Scientist: The site on this target, an ABM domain-containing protein from Nitrososphaerota, mixes greasy side chains with polar and charged ones. How does a binder cover the first kind without stranding the second away from water? We begin with a helical minibinder of 73 residues.

The target's sequence: MNPDQLQWIVEFSIKRGKQAEFERLAKEISDIVRRSEPGARKYEWFLNKKENRCVVIESYDSSITGISHVNGEAIKRVFPEILKIAKITRFEVCGNPSQELVNQLADVDAIVYQFIGGFSR

The starting binder: GLEELRRRLREFEERHREAVERGDSEEAARIRREAERVFEEALKGAKKSSKGEHYKAMASSLARMRLVEEAAQ

Structure prediction before any mutation:
């Protein structure tokens, strides 16, 4: 297994009436990540329409890849638009992120969870 | 600078591919670690405005190396 791999869990609460716009933005940012960030191994957005909430499951090969994502075109271009119509209610980083990545994620109050067991196929 | 880092990363990727092709996984990992050390040194000498591009170059290179390893399995 890749010991440097990180998994992020991000949750959004979406403003009332903005689900369709949120879905469009989620598809747009995902398309940019897919084309431009080969180290982003998972980038999946899951919507609970009834609760008006979205969970994003992300995986990056390393902290270097994660830092590149945070500072990349997808985040710079689309993320501000997402934040106009939604707010982050959960941000969790699973693995052993570098101190630099932790520092860059401080503004979103990211919480780090260390690996204690399990596997991935 | 950035162009020198990119040149060095291409050289590392070539050496890494050769190691993977001959089944030398220990050497492949060693090459990745050496590439990381070269990146850290390049980052220390980089202007603030160019550090984002340094990270992008390194992230792309590491991703390609891991894909090569996965394809060989």
């Amino acid at each position: 297994m890749n010991p440097d791999q990180l998994q992020w869990i991000v949750e959004f609460s979406i403003k009332r009436g903005k689900q369709a716009e949120f879905e469009r933005l989620a598809k747009e940012i995902s398309d940019i990540v897919r084309r431009s960030e080969p180290g982003a191994r998972k980038y999946e957005w899951f919507l609970n329409k009834k609760e008006n909430r979205c969970v994003v499951i992300e995986s990056y090969d390393s902290s270097i890849t994660g830092i590149s994502h945070v500072n990349g075109e997808a985040i710079k271009r689309v993320f501000p638009e997402i934040l106009k119509i939604a707010k982050i209610t959960r941000f969790e980083v699973c693995g052993n992120p570098s101190q630099e990545l932790v520092n860059q994620l401080a503004d979103v109050d990211a919480i780090v969870y260390q690996f204690i067991g399990g596997f991935s196929r | 600078g950035l162009e020198e880092l990119r040149r060095r990363l291409r050289e590392f990727e070539e050496r890494h591919r050769e190691a993977v092709e001959r089944g030398d996984s220990e050497e492949a990992a060693r090459i990745r670690r050496e590439a990381e050390r070269v990146f850290e040194e390049a980052l220390k000498g980089a202007k603030k405005s160019s550090k984002g591009e340094h990270y992008k170059a390194m992230a792309s290179s590491l991703a390609r190396m891991r894909l090569v390893e996965e394809a060989a399995q």

Colleague: Its third helix does most of the work. Binder Y55, M58, A59 and L62, with F39 from helix 2, gather around target I64. Farther along, binder A63 meets target P38, while binder R66 and E70 form salt bridges with target D4 and R41. All structures and outcomes here are computed, and none is measured in a lab.

Scientist: We'll call the best design so far the template and compare each new one with it. Binder M58 rests against target I64. What does M58L do to the strength of the complex?

Colleague: It weakens it sharply in the prediction, leaving no reliable placement for the binder. Leucine is also hydrophobic, but it is shorter and branched, so it may not fit against I64 as flexible methionine does.

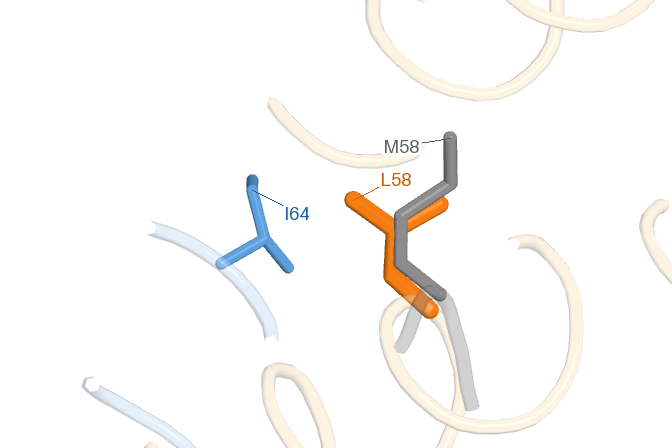
M58L beside target I64, with the old side chain in gray, the new one in orange and the target in blue. Each close-up shows one of several predicted models, with close polar atoms joined by dashes; the description keeps to bonds found in a majority of the models.

Scientist: Suppose the template acquires S61A/R66Q/L67R on helix 3. Binder S61 has no lasting contact, R66 pairs with target D4 and lies against D61, and L67 grazes target R41. Which way would binding move?

Colleague: Downward, by the prediction. Binder A61 makes no stable contact, Q66 only brushes target N2, R41 and D61, and R67 just reaches target P38. Giving up the salt bridge and packing at 66 for so little could explain it, though the edits can't be separated.

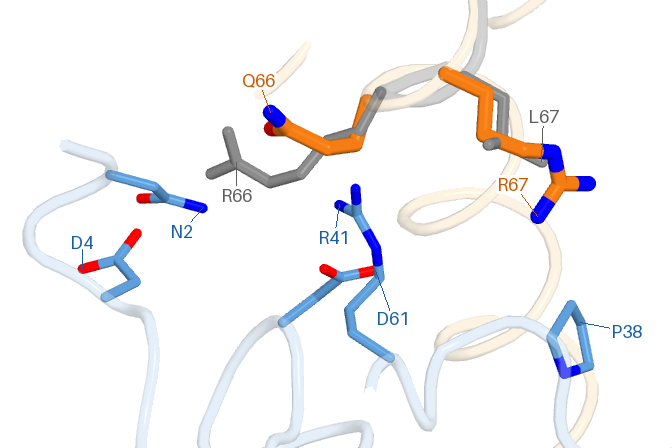
R66Q and L67R with target N2, D4, P38, R41 and D61.

Scientist: Take L67R alone, replacing the leucine that skims target R41. Does it damage binding?

Colleague: It does. Predicted binding suffers badly, and no dependable complex forms. Placing a positive charge near target R41 may be costly on this template.

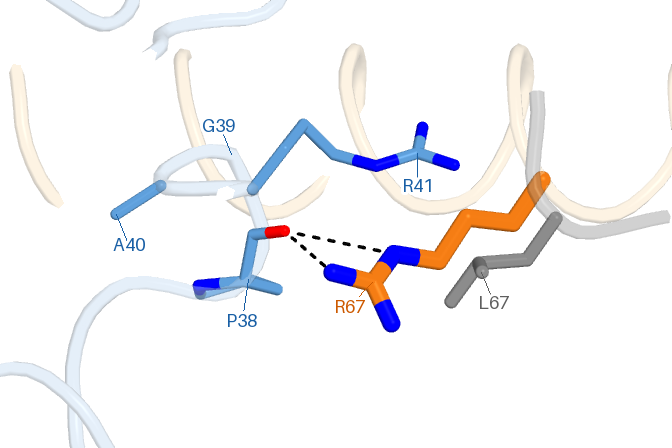
L67R with target P38, G39, A40 and R41.

Scientist: Would G52P/L67R/V68A count as affinity-maturing? All sit on helix 3, where G52 and V68 have no regular target contact and L67 has its light touch on target R41.

Colleague: Yes, predicted affinity rises greatly, and this becomes the template. Binder P52 brushes target N71, R67 brushes target P38, A68 makes no lasting contact, and binder A59 loosens from target I64. Those contacts hardly explain the gain. Proline near the start of a helix may stiffen it, and alanine suits helices better than valine. Since L67R alone fares badly, one or both companions seem to matter, but we can't say which.

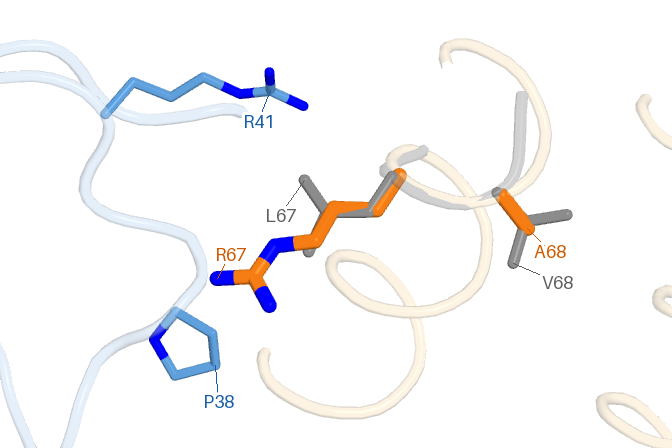
L67R and V68A with target P38 and R41.

Scientist: Binder R66 still pairs with target D4 and leans on D61, and R67 grazes target P38. Does R66K/R67K leave binding intact?

Colleague: No, it severely impairs predicted binding, and the binder's position becomes uncertain. Both charges survive, so charge alone is apparently not enough. Lysine lacks arginine's broad, flat end, which might matter at either position.

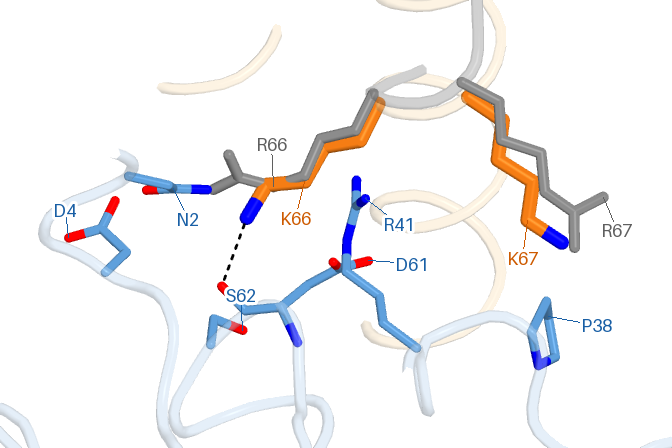
R66K and R67K with target N2, D4, P38, R41, D61 and S62.

Scientist: Binder F39 reaches from helix 2 to target I64. What does F39A do to the strength of the complex?

Colleague: It is predicted to weaken it greatly. Alanine loses the contact, and binder E36 now lies against I64. A glutamate is probably a poor substitute for an aromatic ring in covering that hydrophobic side chain.

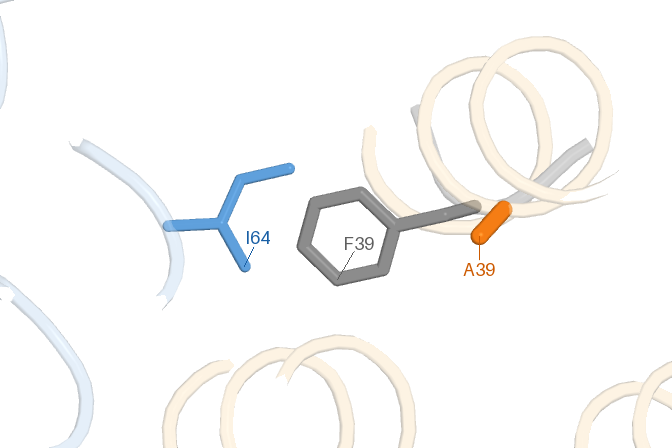
F39A beside target I64.

Scientist: Imagine the template with R67A/E70I. Binder R67 lightly touches target P38, and E70 forms the salt bridge to target R41. Where would binding go?

Colleague: Steeply downward, most likely, with no convincing bound arrangement predicted. Isoleucine cannot balance the charge of R41, which is a plausible cause, but shortening R67 may contribute.

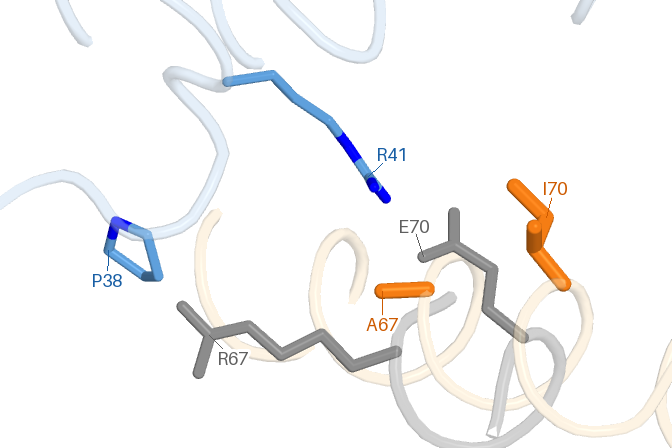
R67A and E70I, laid onto the earlier design's pose, with target P38 and R41.

Scientist: Assess whether G23R/S60E harms binding. Binder G23 is in a loop with no regular target contact, and S60 on helix 3 just reaches target P38.

Colleague: It doesn't. Predicted binding improves, and both edits enter the template. Binder E60 now rests against P38, while R23 makes no lasting contact. Glutamate's longer carbon stem may cover the proline ring while its charge stays in water. That is the visible change, though an indirect effect of G23R remains possible.

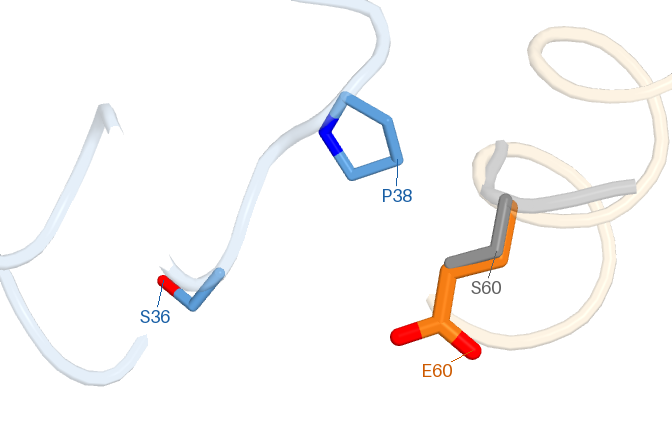
S60E with target S36 and P38.

Scientist: Binder Y55 now lies across target I64, I67 and S68. Would Y55N mature affinity?

Colleague: No, it erodes predicted affinity heavily, and the binder finds no settled position. Asparagine is small and polar, so it presumably cannot replace a ring that spans two isoleucines.

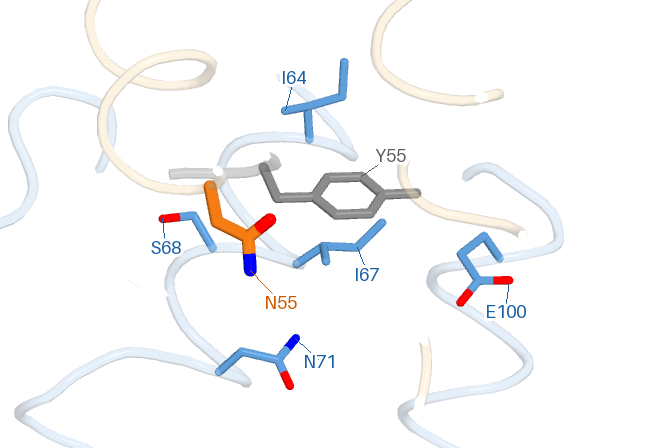
Y55N with target I64, I67, S68, N71 and E100.

Scientist: Binder A59 sits in light contact with target I64, T65 and S68. Does A59E leave binding intact?

Colleague: No, the predicted loss is large, with no trustworthy complex. This alanine faces the target helix at close range. Glutamate probably crowds the gap and buries a charge without a partner.

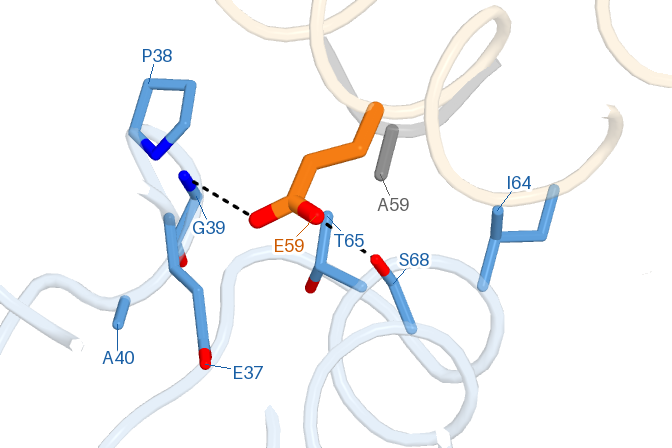
A59E with nearby target residues, including P38, I64, T65 and S68.

Scientist: What does E60G/R66N do to the strength of the complex? Binder E60 covers target P38, and R66 has its contacts with target D4 and D61.

Colleague: It weakens it considerably in the prediction. Binder G60 no longer holds P38, and N66 only skims target N2 and D61. Two contact points thin out together, and glycine may also loosen the helix, so the blame can't be divided.

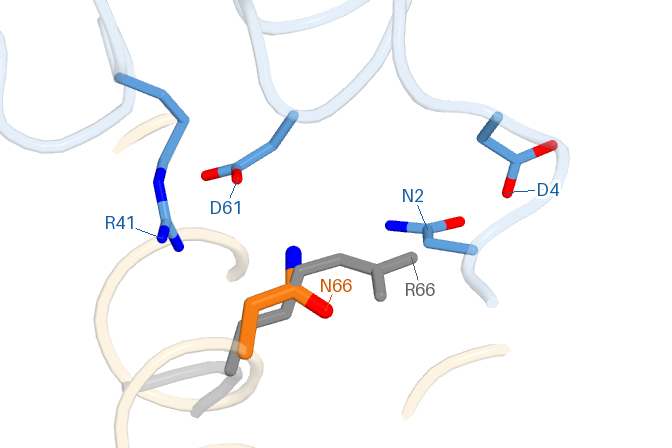
R66N with target N2, D4, R41 and D61.

Scientist: Binder P52 now rests on target N71, A63 on target P38, and R66 pairs with target D4 beside D61. If the template acquires P52F/A63F/R66K, which way does binding move?

Colleague: Far downward, the prediction suggests, and the binder's placement is unresolved. Phenylalanine may be too bulky where alanine fits against P38. But the proline and arginine go too, so any of the edits could be responsible.

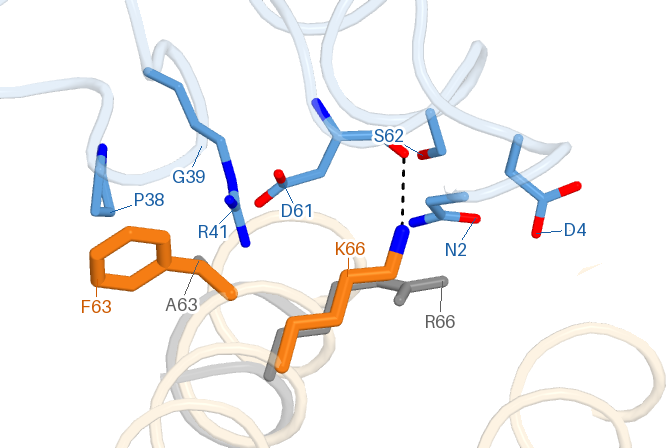
R66K and A63F with nearby target residues, including D4, P38, R41 and D61.

Scientist: E70L changes only the binder glutamate that pairs with target R41. Does that damage binding?

Colleague: It does. Expected binding suffers greatly, and no reliable complex emerges. Leucine is good in helices, so the likelier cause is the missing negative charge opposite R41. That also fits the earlier design containing E70I.

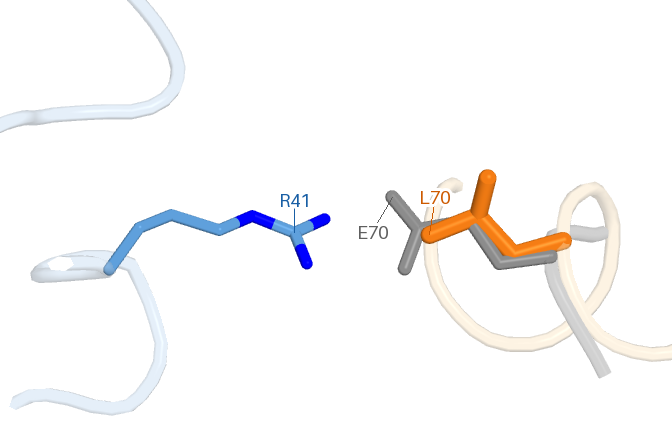
E70L beside target R41.

Scientist: Would F39Y/A63R/R66S be an affinity-maturing change? Binder F39 touches target I64, A63 touches P38, and R66 contacts D4 and D61.

Colleague: No, predicted affinity falls a long way, without a credible bound arrangement. Tyrosine adds a hydroxyl near a greasy patch, arginine may crowd P38, and serine offers little surface at 66. Each is plausible, and none is isolated.

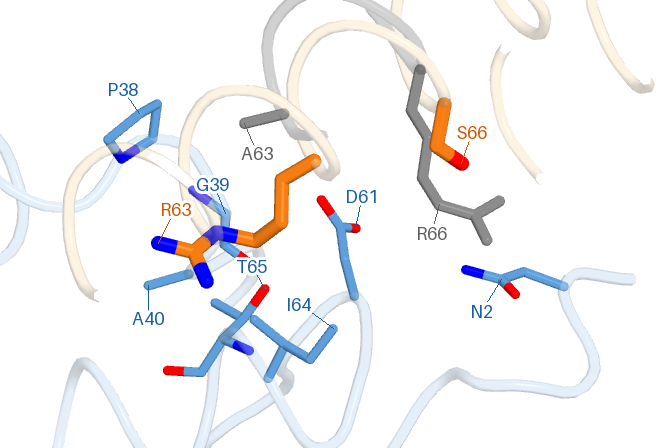
A63R and R66S, laid onto the earlier design's pose, with target residues including N2, P38, D61 and T65.

Scientist: Does R66F leave binding intact? The binder arginine it replaces forms the salt bridge to target D4 and lies against D61.

Colleague: Yes, and it improves predicted binding, so it joins the template. Binder F66 sits against target N2 and D61, without the salt bridge. This position may value a broad, flat surface more than a charge. That would fit the poorer designs with glutamine, lysine, asparagine or serine here, although each carries other edits.

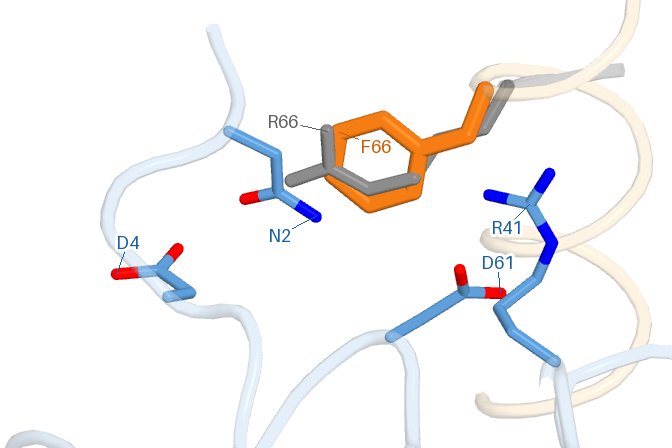
R66F with target N2, D4, R41 and D61.

Scientist: In this template, binder R67 lies against target R41 despite their like charges and forms a salt bridge with target D61. Binder L62 touches target I64, and E70 pairs with R41. What does L62Q/R67Q/E70A do to the strength of the complex?

Colleague: It weakens it drastically in the prediction, leaving no clear way to dock. Two salt bridges become impossible, and a polar amide replaces hydrophobic cover for I64. Given E70L, losing the glutamate might suffice, so we learn little about the other edits.

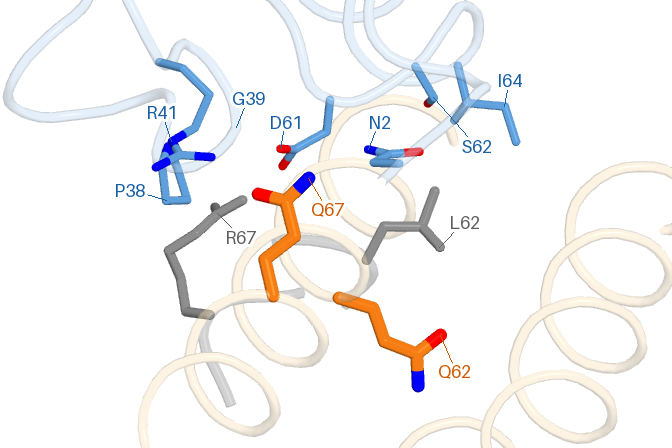
R67Q and L62Q, laid onto the earlier design's pose, with target residues including R41, D61 and I64.

Scientist: Suppose the template takes on E36W/P52Q. Binder E36, on helix 2, is close to the like-charged target D4, and P52 now only grazes target N71. Which direction would binding move?

Colleague: Strongly downward, most likely, as the predicted complex is no longer dependable. Any relief from charge repulsion seems outweighed, perhaps by tryptophan's bulk or the loss of proline's rigidity. The earlier contacts don't settle it.

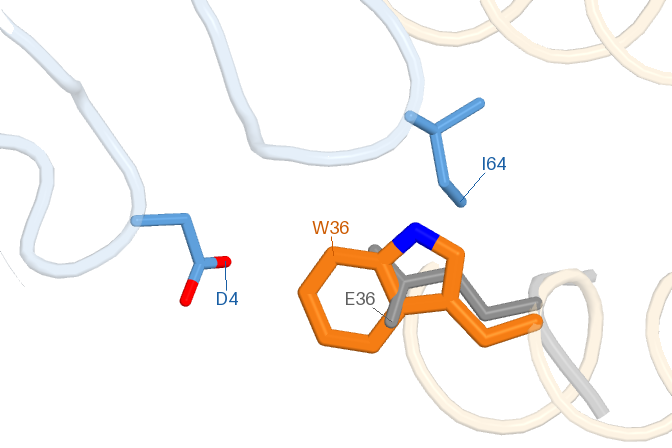
E36W with target D4 and I64.

Scientist: Which design comes out best overall?

Colleague: The template carrying G23R/G52P/S60E/R66F/L67R/V68A. It is predicted to bind far better than the start, with a confidently modelled interface in which binder R33 now pairs with target D4.

Its sequence: GLEELRRRLREFEERHREAVERRDSEEAARIRREAERVFEEALKGAKKSSKPEHYKAMAESLARMFRAEEAAQ

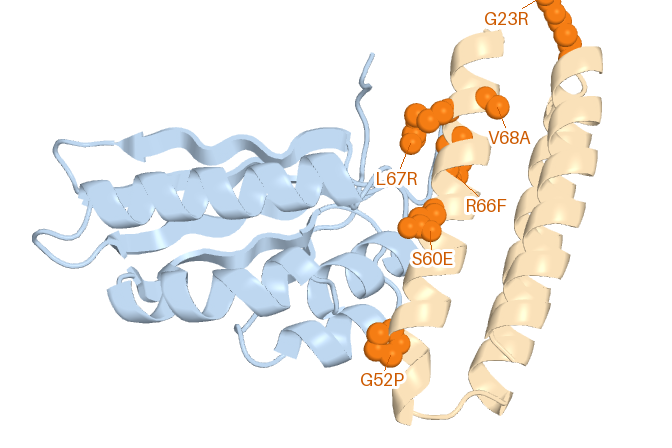
The whole final complex, with the target in pale blue, the binder in pale orange and side chains that differ from the start as orange spheres.

Scientist: So what does this target want from a binder?

Colleague: The predictions favor close hydrophobic cover of target I64, with aromatic rings at binder 39 and 55, methionine at 58 and, less directly tested, leucine at 62. They favor small residues at 59, facing target T65, and probably at 63, facing target P38. Binder 70 needs a negative charge for target R41, and 66 does best with a flat ring against target N2 and D61.

Binder E60 against P38, R67 paired with D61, and P52 and A68 belong to the favored design, but each arrives with other edits, and R67 fares badly when introduced alone. The predictions argue against shrinking the rings around I64, putting a bulky charge at 59, or leaving R41 without its acidic partner. They also warn against assuming that a similar side chain will do, even leucine for methionine.